Researcher: The target is the bacterial acyl-CoA thioesterase FadM: MKEWPYRLEFQVRDYECDMQGVVNNAVYQNYLEHARHEYLKTLGLDFAEFTRQGINLVVVRAELDYKKSLSSGDSFCVELRVERVSPVRFAFLQQIRRLSDGALILSARIVGTALNRGGRPKLPPQIVAALESPCG

The starting design is a 93-residue minibinder: GDLILKGKEGDLIISKDGYLLDENGNKLSDKKMSYESLLEKFIDFMDAAVRTLPKDASDAEIDALTDRVLAFLRKVDFVSMSLEELEAEFAKQ

Here is the predicted structure of the unmutated complex.
């Protein structure tokens, strides 16, 4: 059974680390955000498509649990799935795993909504389809 | 930029400085919150309202409810009232 239908692999870059070679906490949100953007592209929701539909994605809450640190040179992946929170809200559930030992580095729940041109909440059809897919 | 909420009885604006305004720029409350908190509160309230509809409600039904929500927001102190108070007051509509 495939719990995480999407994953994206990364390597830690030296400039992402503090003087001790440890990844700064703020950088983890950048990894998560990049993975969300790349995932949305697989659904056909790149920047041009959001503009065409007149849709703005709005993050209203971000919950991050830091479990372990990443260090310079580590390889890791970001795993991602979507869940429906309500008729007008959805969440990205994300995890970061170090590839060398499979350690769980971080888990996250990023809650958002989509607003159309009139400021009204409405989920894009591509996200609705992903939420209804058994494999994600 | 400010978020404009298009309504049948006039537009509402969630301003970047955290006020809820009518289409003429008049404050609907003399209190404010951060833009992010005010937006989250609006989304939370809309979510609570939509959950009163059947799960198979049409887009038209959701739009009509949204119109009712926006009209309600013009009549109450949305910024100062708790979500529980707002839900209770909206249910009387």
């Amino acid at each position: 059974m495939k719990e995480w239908p999407y994953r994206l692999e990364f390597q830690v870059r030296d400039y992402e680390c503090d003087m001790q070679g440890v990844v700064n906490n703020a950088v983890y949100q950048n990894y998560l955000e990049h993975a969300r953007h790349e995932y949305l592209k697989t659904l056909g929701l790149d920047f041009a498509e959001f503009t065409r539909q007149g849709i703005n994605l709005v993050v209203v809450r971000a919950e991050l649990d830091y479990k372990k640190s990443l260090s310079s040179g580590d390889s890791f992946c970001v795993e991602l799935r979507v869940e429906r929170v309500s008729p007008v809200r959805f969440a990205f559930l994300q995890q970061i795993r170090r590839l060398s030992d499979g350690a769980l580095i971080l888990s996250a729940r990023i809650v958002g909504t989509a607003l159309n041109r009139g400021g009204r909440p409405k989920l894009p059809p591509q996200i609705v389809a992903a939420l209804e897919s058994p494999c994600g | 930029g400010d978020l404009i909420l298009k309504g049948k009885e006039g537009d509402l604006i969630i301003s970047k400085d955290g006020y809820l305004l009518d289409e003429n720029g008049n404050k609907l409350s003399d209190k404010k919150m951060s833009y992010e908190s005010l937006l989250e509160k609006f989304i939370d309230f809309m979510d609570a309202a939509v959950r009163t509809l059947p799960k198979d409600a049409s887009d038209a039904e959701i739009d009509a409810l949204t119109d009712r929500v926006l009209a309600f927001l013009r009549k109450v102190d949305f910024v100062s009232m708790s979500l529980e108070e707002l839900e209770a007051e909206f249910a009387k509509q």

Where do they meet?

Modeller: The site spans target strand residues, including Val58, Arg89 and Leu115, and loops at Pro87–Val88 and Arg117–Lys122. The binder covers it with its first strand and first two helices. Every structure and outcome here is a model's prediction, unverified by measurement.

Researcher: Each round alters the template, our best binder so far. How does the substitution I62Q change the interaction?

Modeller: It is predicted to be greatly enhanced, and this becomes the template. In the binder's second helix, Ile62 makes no lasting contact, while Gln62 just grazes target Lys122. A polar side chain may suit that charged neighbour, but so faint a contact hardly explains the gain.

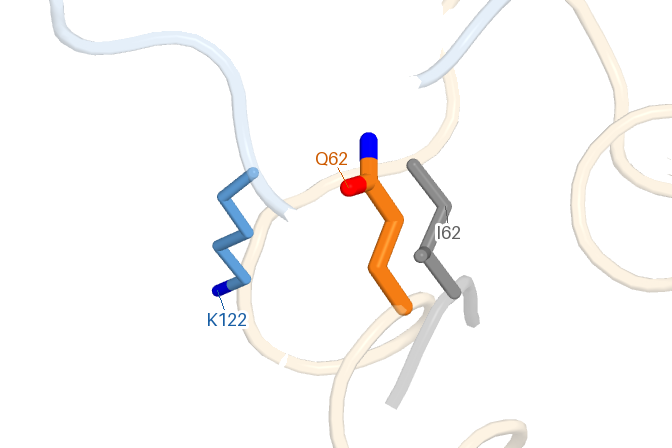
I62Q near target Lys122, with the old side chain gray, the new one orange and target residues blue. In every panel, a dashed line is a polar contact in that particular model; the description keeps to bonds found in a majority of the models.

Researcher: Does the binder attach better after I43R, M46L and D59G?

Modeller: No, it is predicted to attach far less well. In the template's first helix, Ile43 rests against target Arg89 and Thr113, and Met46 against target Pro121; its second-helix Asp59 brushes target Lys122. The variant cannot be placed reliably. An arginine beside target Arg89 could be repelled, though any of the three changes may contribute.

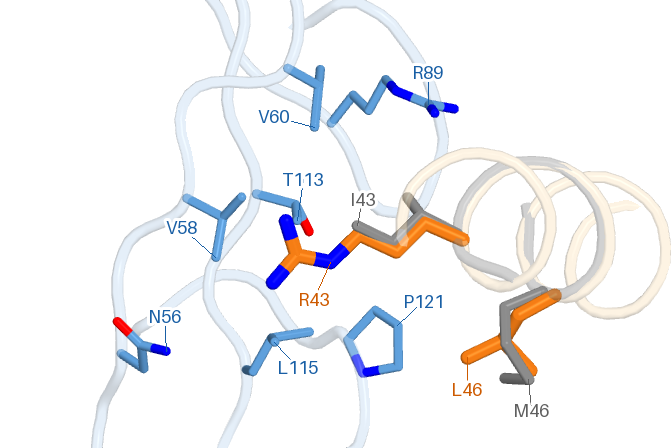
I43R and M46L laid onto the template's pose, near target Arg89, Thr113 and Pro121.

Researcher: What's the verdict on K6E with L39F?

Modeller: Favorable: stronger predicted binding, and both carry forward. In the binder's first helix, Leu39 touches only target Val58, whereas Phe39 also reaches target Val60, Thr113 and Leu115. Binder strand position 6 keeps its backbone hydrogen bonds to target Gly118 and Arg120. Binder Glu40 gains a salt bridge to target Arg89, while binder Asp63 loses one to target Arg120. The ring plausibly covers this largely nonpolar patch better, but its effect is not isolated.

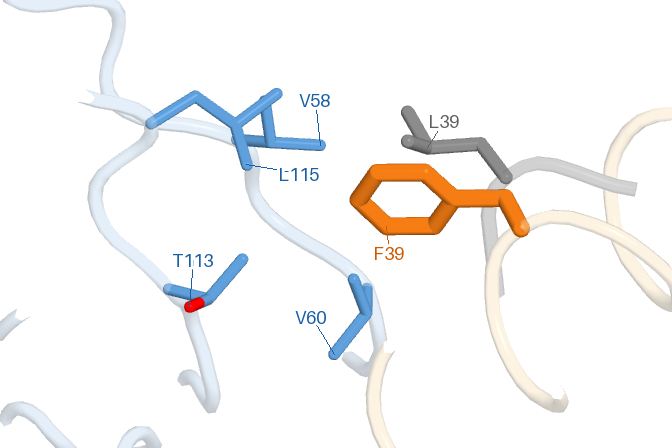
L39F beside target Val58, Val60, Thr113 and Leu115.

Researcher: Does the variant with E40D and D47K hold on as well as before?

Modeller: No, its predicted hold is far weaker, with no dependable placement. Both original first-helix acids pair with target Arg89, and binder Asp47 also hydrogen-bonds to target Ser86 and the Val88 backbone. Shortening one acid and reversing the other's charge probably disrupts that network.

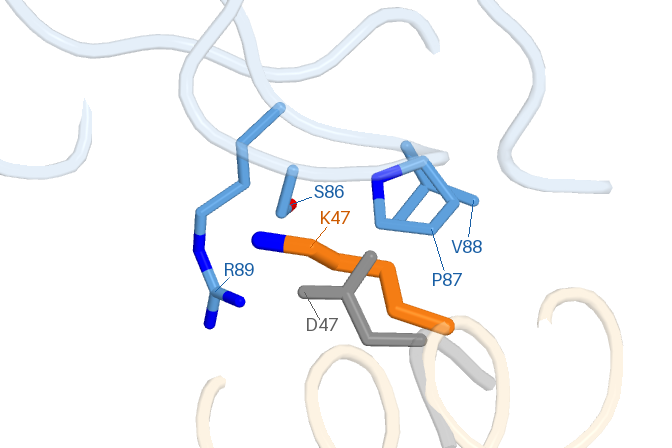
D47K laid onto the template's pose, beside target Ser86, Pro87, Val88 and Arg89.

Researcher: With E6N and K32D, does it bind less well than the template?

Modeller: Yes, less well in the prediction. Binder Asn6 retains the strand's contacts with target Gly118 and Arg120, and binder loop position 32 has no stable contact either way. The contacts leave this decline unexplained.

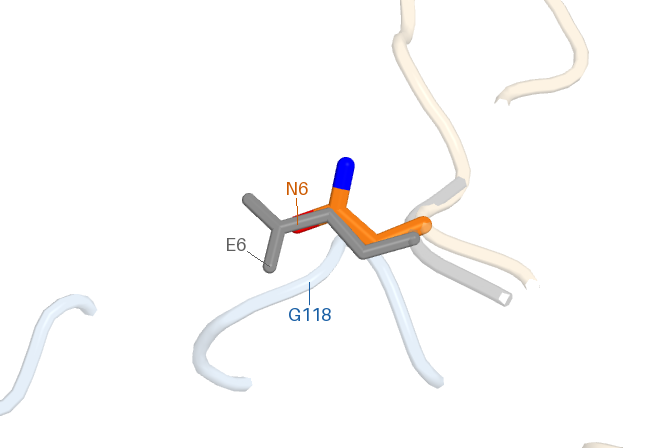
E6N beside target Gly118.

Researcher: Is binding worse or better with I4H?

Modeller: Neither; predicted binding is about unchanged, so the template stays. Both residues at this binder strand position only skim target Gly118 and Gly119, which may be why the swap matters little.

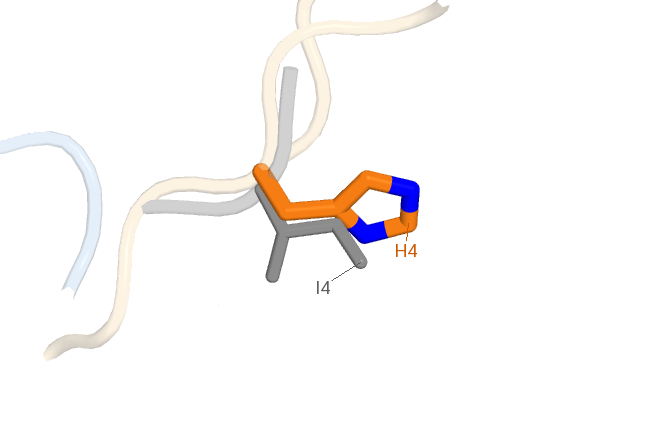
I4H, with no target residue near enough to draw.

Researcher: How do E6K, E9D and Q62Y alter the interaction?

Modeller: The modelled interaction is enhanced, and all three enter the template. Where binder Gln62 grazes target Lys122, Tyr62 lies against it and hydrogen-bonds to the backbone of target Pro121. Binder Lys6 keeps the strand contacts, and loop position 9 stays out of the interface. Binder Thr66 now hydrogen-bonds to target Arg120, and binder Leu70 leans on it, although binder Asp47 loses its bridge to target Arg89. Tyrosine's ring and hydroxyl offer a plausible explanation, but the substitutions come together.

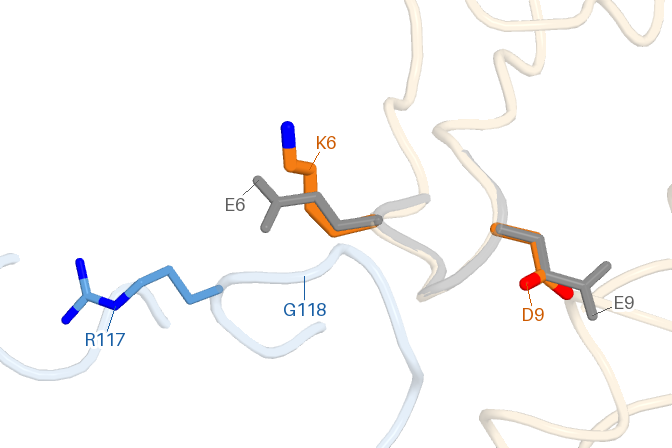
E6K and E9D, with target Arg117 and Gly118.

Researcher: After I4L, D47I and L70M, does the binder attach better?

Modeller: No, predicted attachment is much poorer, and its position is uncertain. In the template, Ile4 skims target Gly118 and Gly119, and second-helix Leu70 meets target Arg120. An isoleucine side chain cannot supply binder Asp47's hydrogen bonds to target Ser86 and Val88, a likely part of the loss.

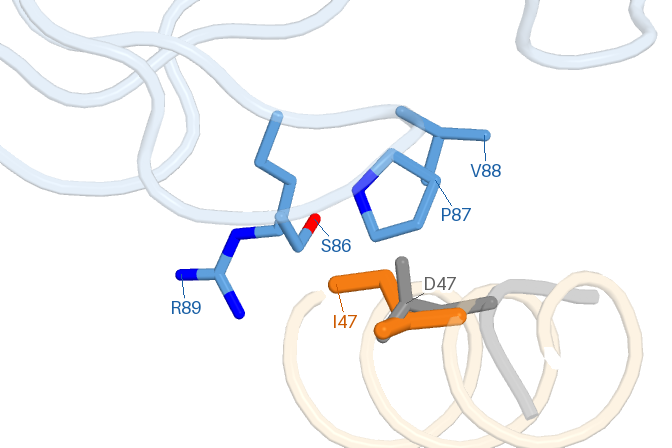
D47I beside target Ser86, Pro87, Val88 and Arg89.

Researcher: What's the verdict on D44Q, D47V and T66E?

Modeller: Unfavorable: far weaker computed binding, without a trustworthy pose. The template uses Asp44 to pair with target Arg89, Asp47 to bond to target Ser86 and Val88, and Thr66 to bond to target Arg120. Removing two first-helix acids may leave that polar patch poorly matched, though T66E could also contribute.

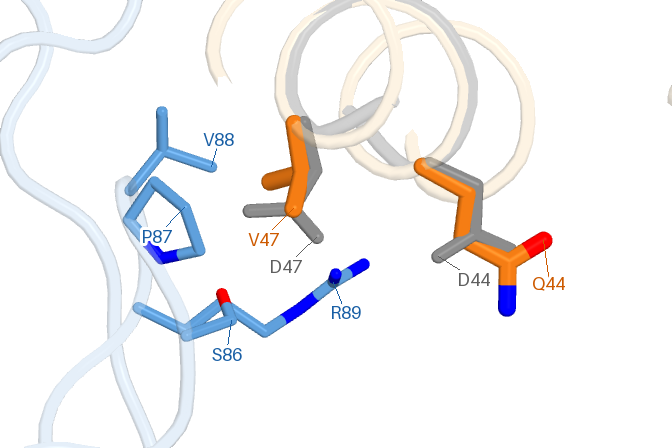
D47V and D44Q laid onto the template's pose, near target Ser86, Val88 and Arg89.

Researcher: With L5F and F39V, does it still hold on as well?

Modeller: No, it is expected to hold far less well. On the binder strand, Phe5 keeps leucine's contact with target Gly119 and adds target Leu115. However, binder Phe39 sits against target Val58 and Leu115, while Val39 scarcely reaches target Val58 and Val60. The added strand contact apparently cannot offset the lost bulk.

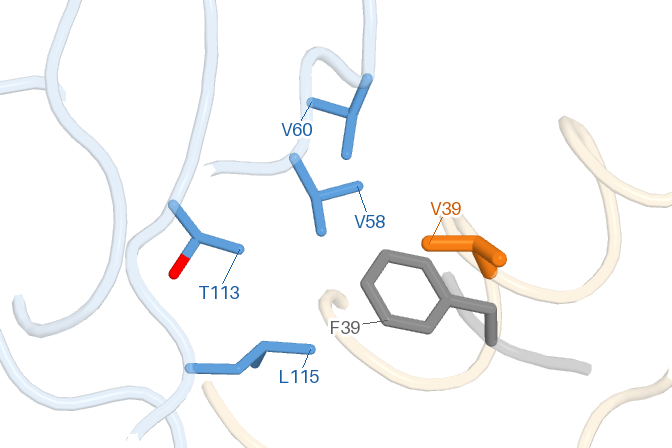
F39V beside target Val58, Val60, Thr113 and Leu115.

Researcher: Does the D67A variant bind less well than the template?

Modeller: Yes, far less well, as modelled. Asp67, in the binder's second helix, forms a salt bridge with target Arg120, which alanine hardly reaches. As the only substitution, it gives good reason to think this charge pair matters.

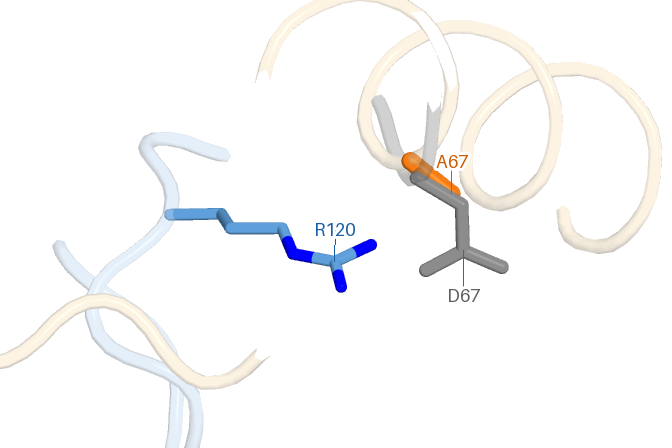
D67A beside target Arg120.

Researcher: Is binding worse or better with K6G and D44L?

Modeller: Much worse, by prediction. Binder Gly6 preserves the backbone hydrogen bonds but loses lysine's packing against target Gly118. Binder Leu44 gives up aspartate's salt bridge to target Arg89, and binder Arg51 now sits near that like charge. Both packing and charge balance may suffer.

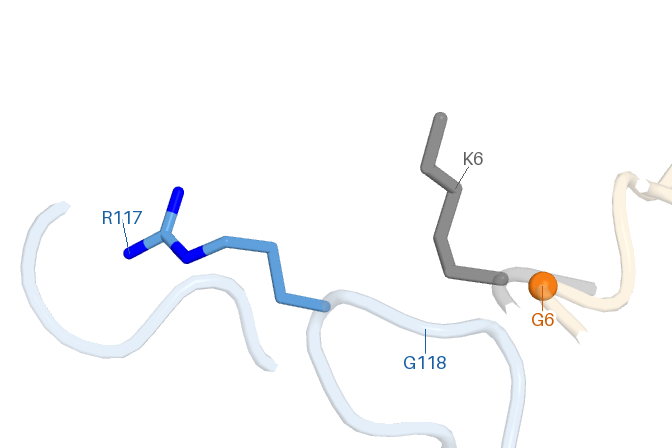
K6G beside target Arg117 and Gly118.

Researcher: What do L3F and F39L do to the interaction?

Modeller: The predicted interaction is sharply diminished. On the binder strand, Phe3 keeps leucine's contact with target Leu115 and adds target Gly119. Binder Leu39, though, loses the ring's contacts with target Val58 and Leu115, again suggesting that this patch needs a larger side chain.

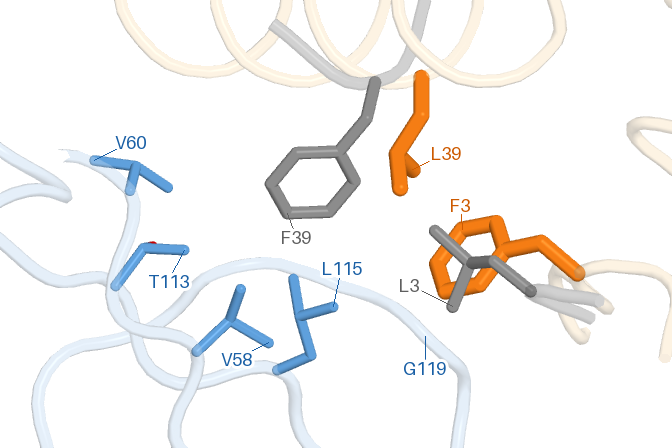
L3F and F39L near target Val58, Leu115 and Gly119.

Researcher: Does the binder attach better after Y62E?

Modeller: No, far less well in the model. Binder Glu62 forms a salt bridge with target Lys122, but tyrosine's packing there and its hydrogen bond to target Pro121 disappear. Binder Asp63 also switches its bridge from target Lys122 to Arg120. A charge pair seems a poor replacement for the ring and hydroxyl.

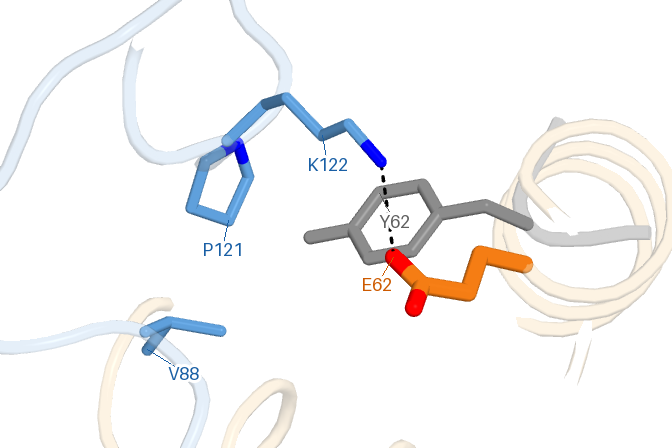
Y62E near target Val88, Pro121 and Lys122.

Researcher: What's the verdict on L3I, K6I and D44Y?

Modeller: Unfavorable: much weaker predicted binding. Binder Ile3 loses leucine's contact with target Leu115, while Ile6 keeps the strand's bonds. Binder Tyr44 lies against target Arg89 but cannot form aspartate's salt bridge. Either loss could matter.

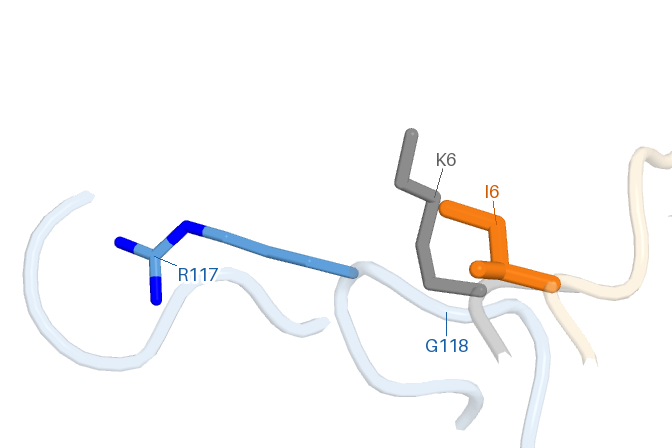
K6I beside target Arg117 and Gly118.

Researcher: Does the variant with D44P and M46V hold on as well as before?

Modeller: No, its computed hold is far weaker. Binder Val46 still meets target Pro121, as methionine does, but binder Pro44 loses the bridge to target Arg89. The binder shifts, and its Lys6 loses the backbone bonds to target Gly118 and Arg120. Proline may distort the first helix and so unseat the strand.

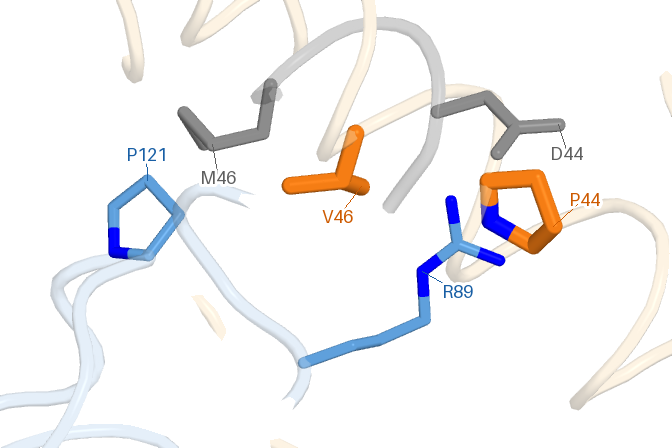
M46V and D44P near target Arg89 and Pro121.

Researcher: With Y62I and D67E, does it bind less well than the template?

Modeller: Yes, predicted binding is far weaker. Binder Glu67 keeps the salt bridge to target Arg120, whereas binder Ile62 loses tyrosine's contacts with target Pro121 and Lys122. That points toward position 62, without clearing the longer acid.

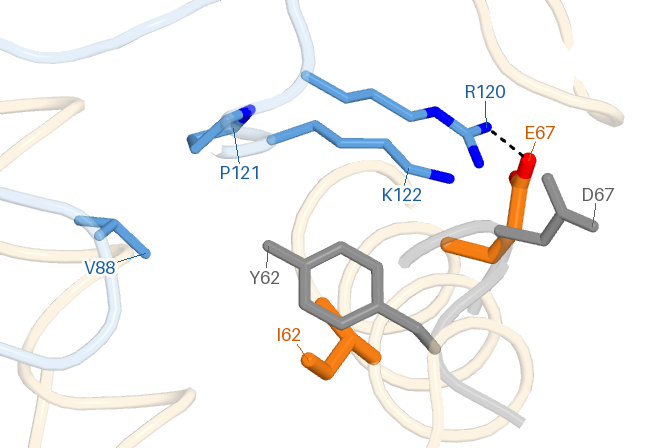
Y62I and D67E near target Arg120, Pro121 and Lys122.

Researcher: Which design ranks highest overall?

Modeller: The template from round seven, which has a confidently modelled interface and is predicted to bind far better than the start. Its net substitutions are E9D, L39F and I62Y: GDLILKGKDGDLIISKDGYLLDENGNKLSDKKMSYESLFEKFIDFMDAAVRTLPKDASDAEYDALTDRVLAFLRKVDFVSMSLEELEAEFAKQ

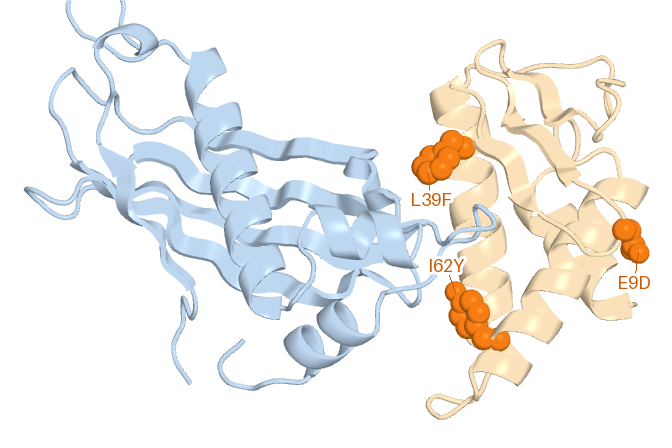
The whole final complex, with the target pale blue, the binder pale orange and side chains that differ from the start as orange spheres.

Researcher: What does this target want from a binder?

Modeller: The predictions favor two aromatic binder residues: phenylalanine at 39, covering target Val58 and Leu115, and tyrosine at 62, engaging target Pro121 and Lys122. They also favor acids facing the target's arginines, with binder Asp67 at target Arg120 and binder Asp44 at target Arg89, plus binder Asp47 bonding to target Ser86 and Val88. Single substitutions support positions 62 and 67; the others are inferred from combined changes.

Around these, the favored binder keeps nonpolar Ile43 and Met46 against target Pro121, and its backbone at position 6 bonded to the target loop. The predictions argue against shrinking binder position 39, replacing its Tyr62 with glutamate, removing those acids, bringing positive charge near target Arg89, or putting proline within the first helix.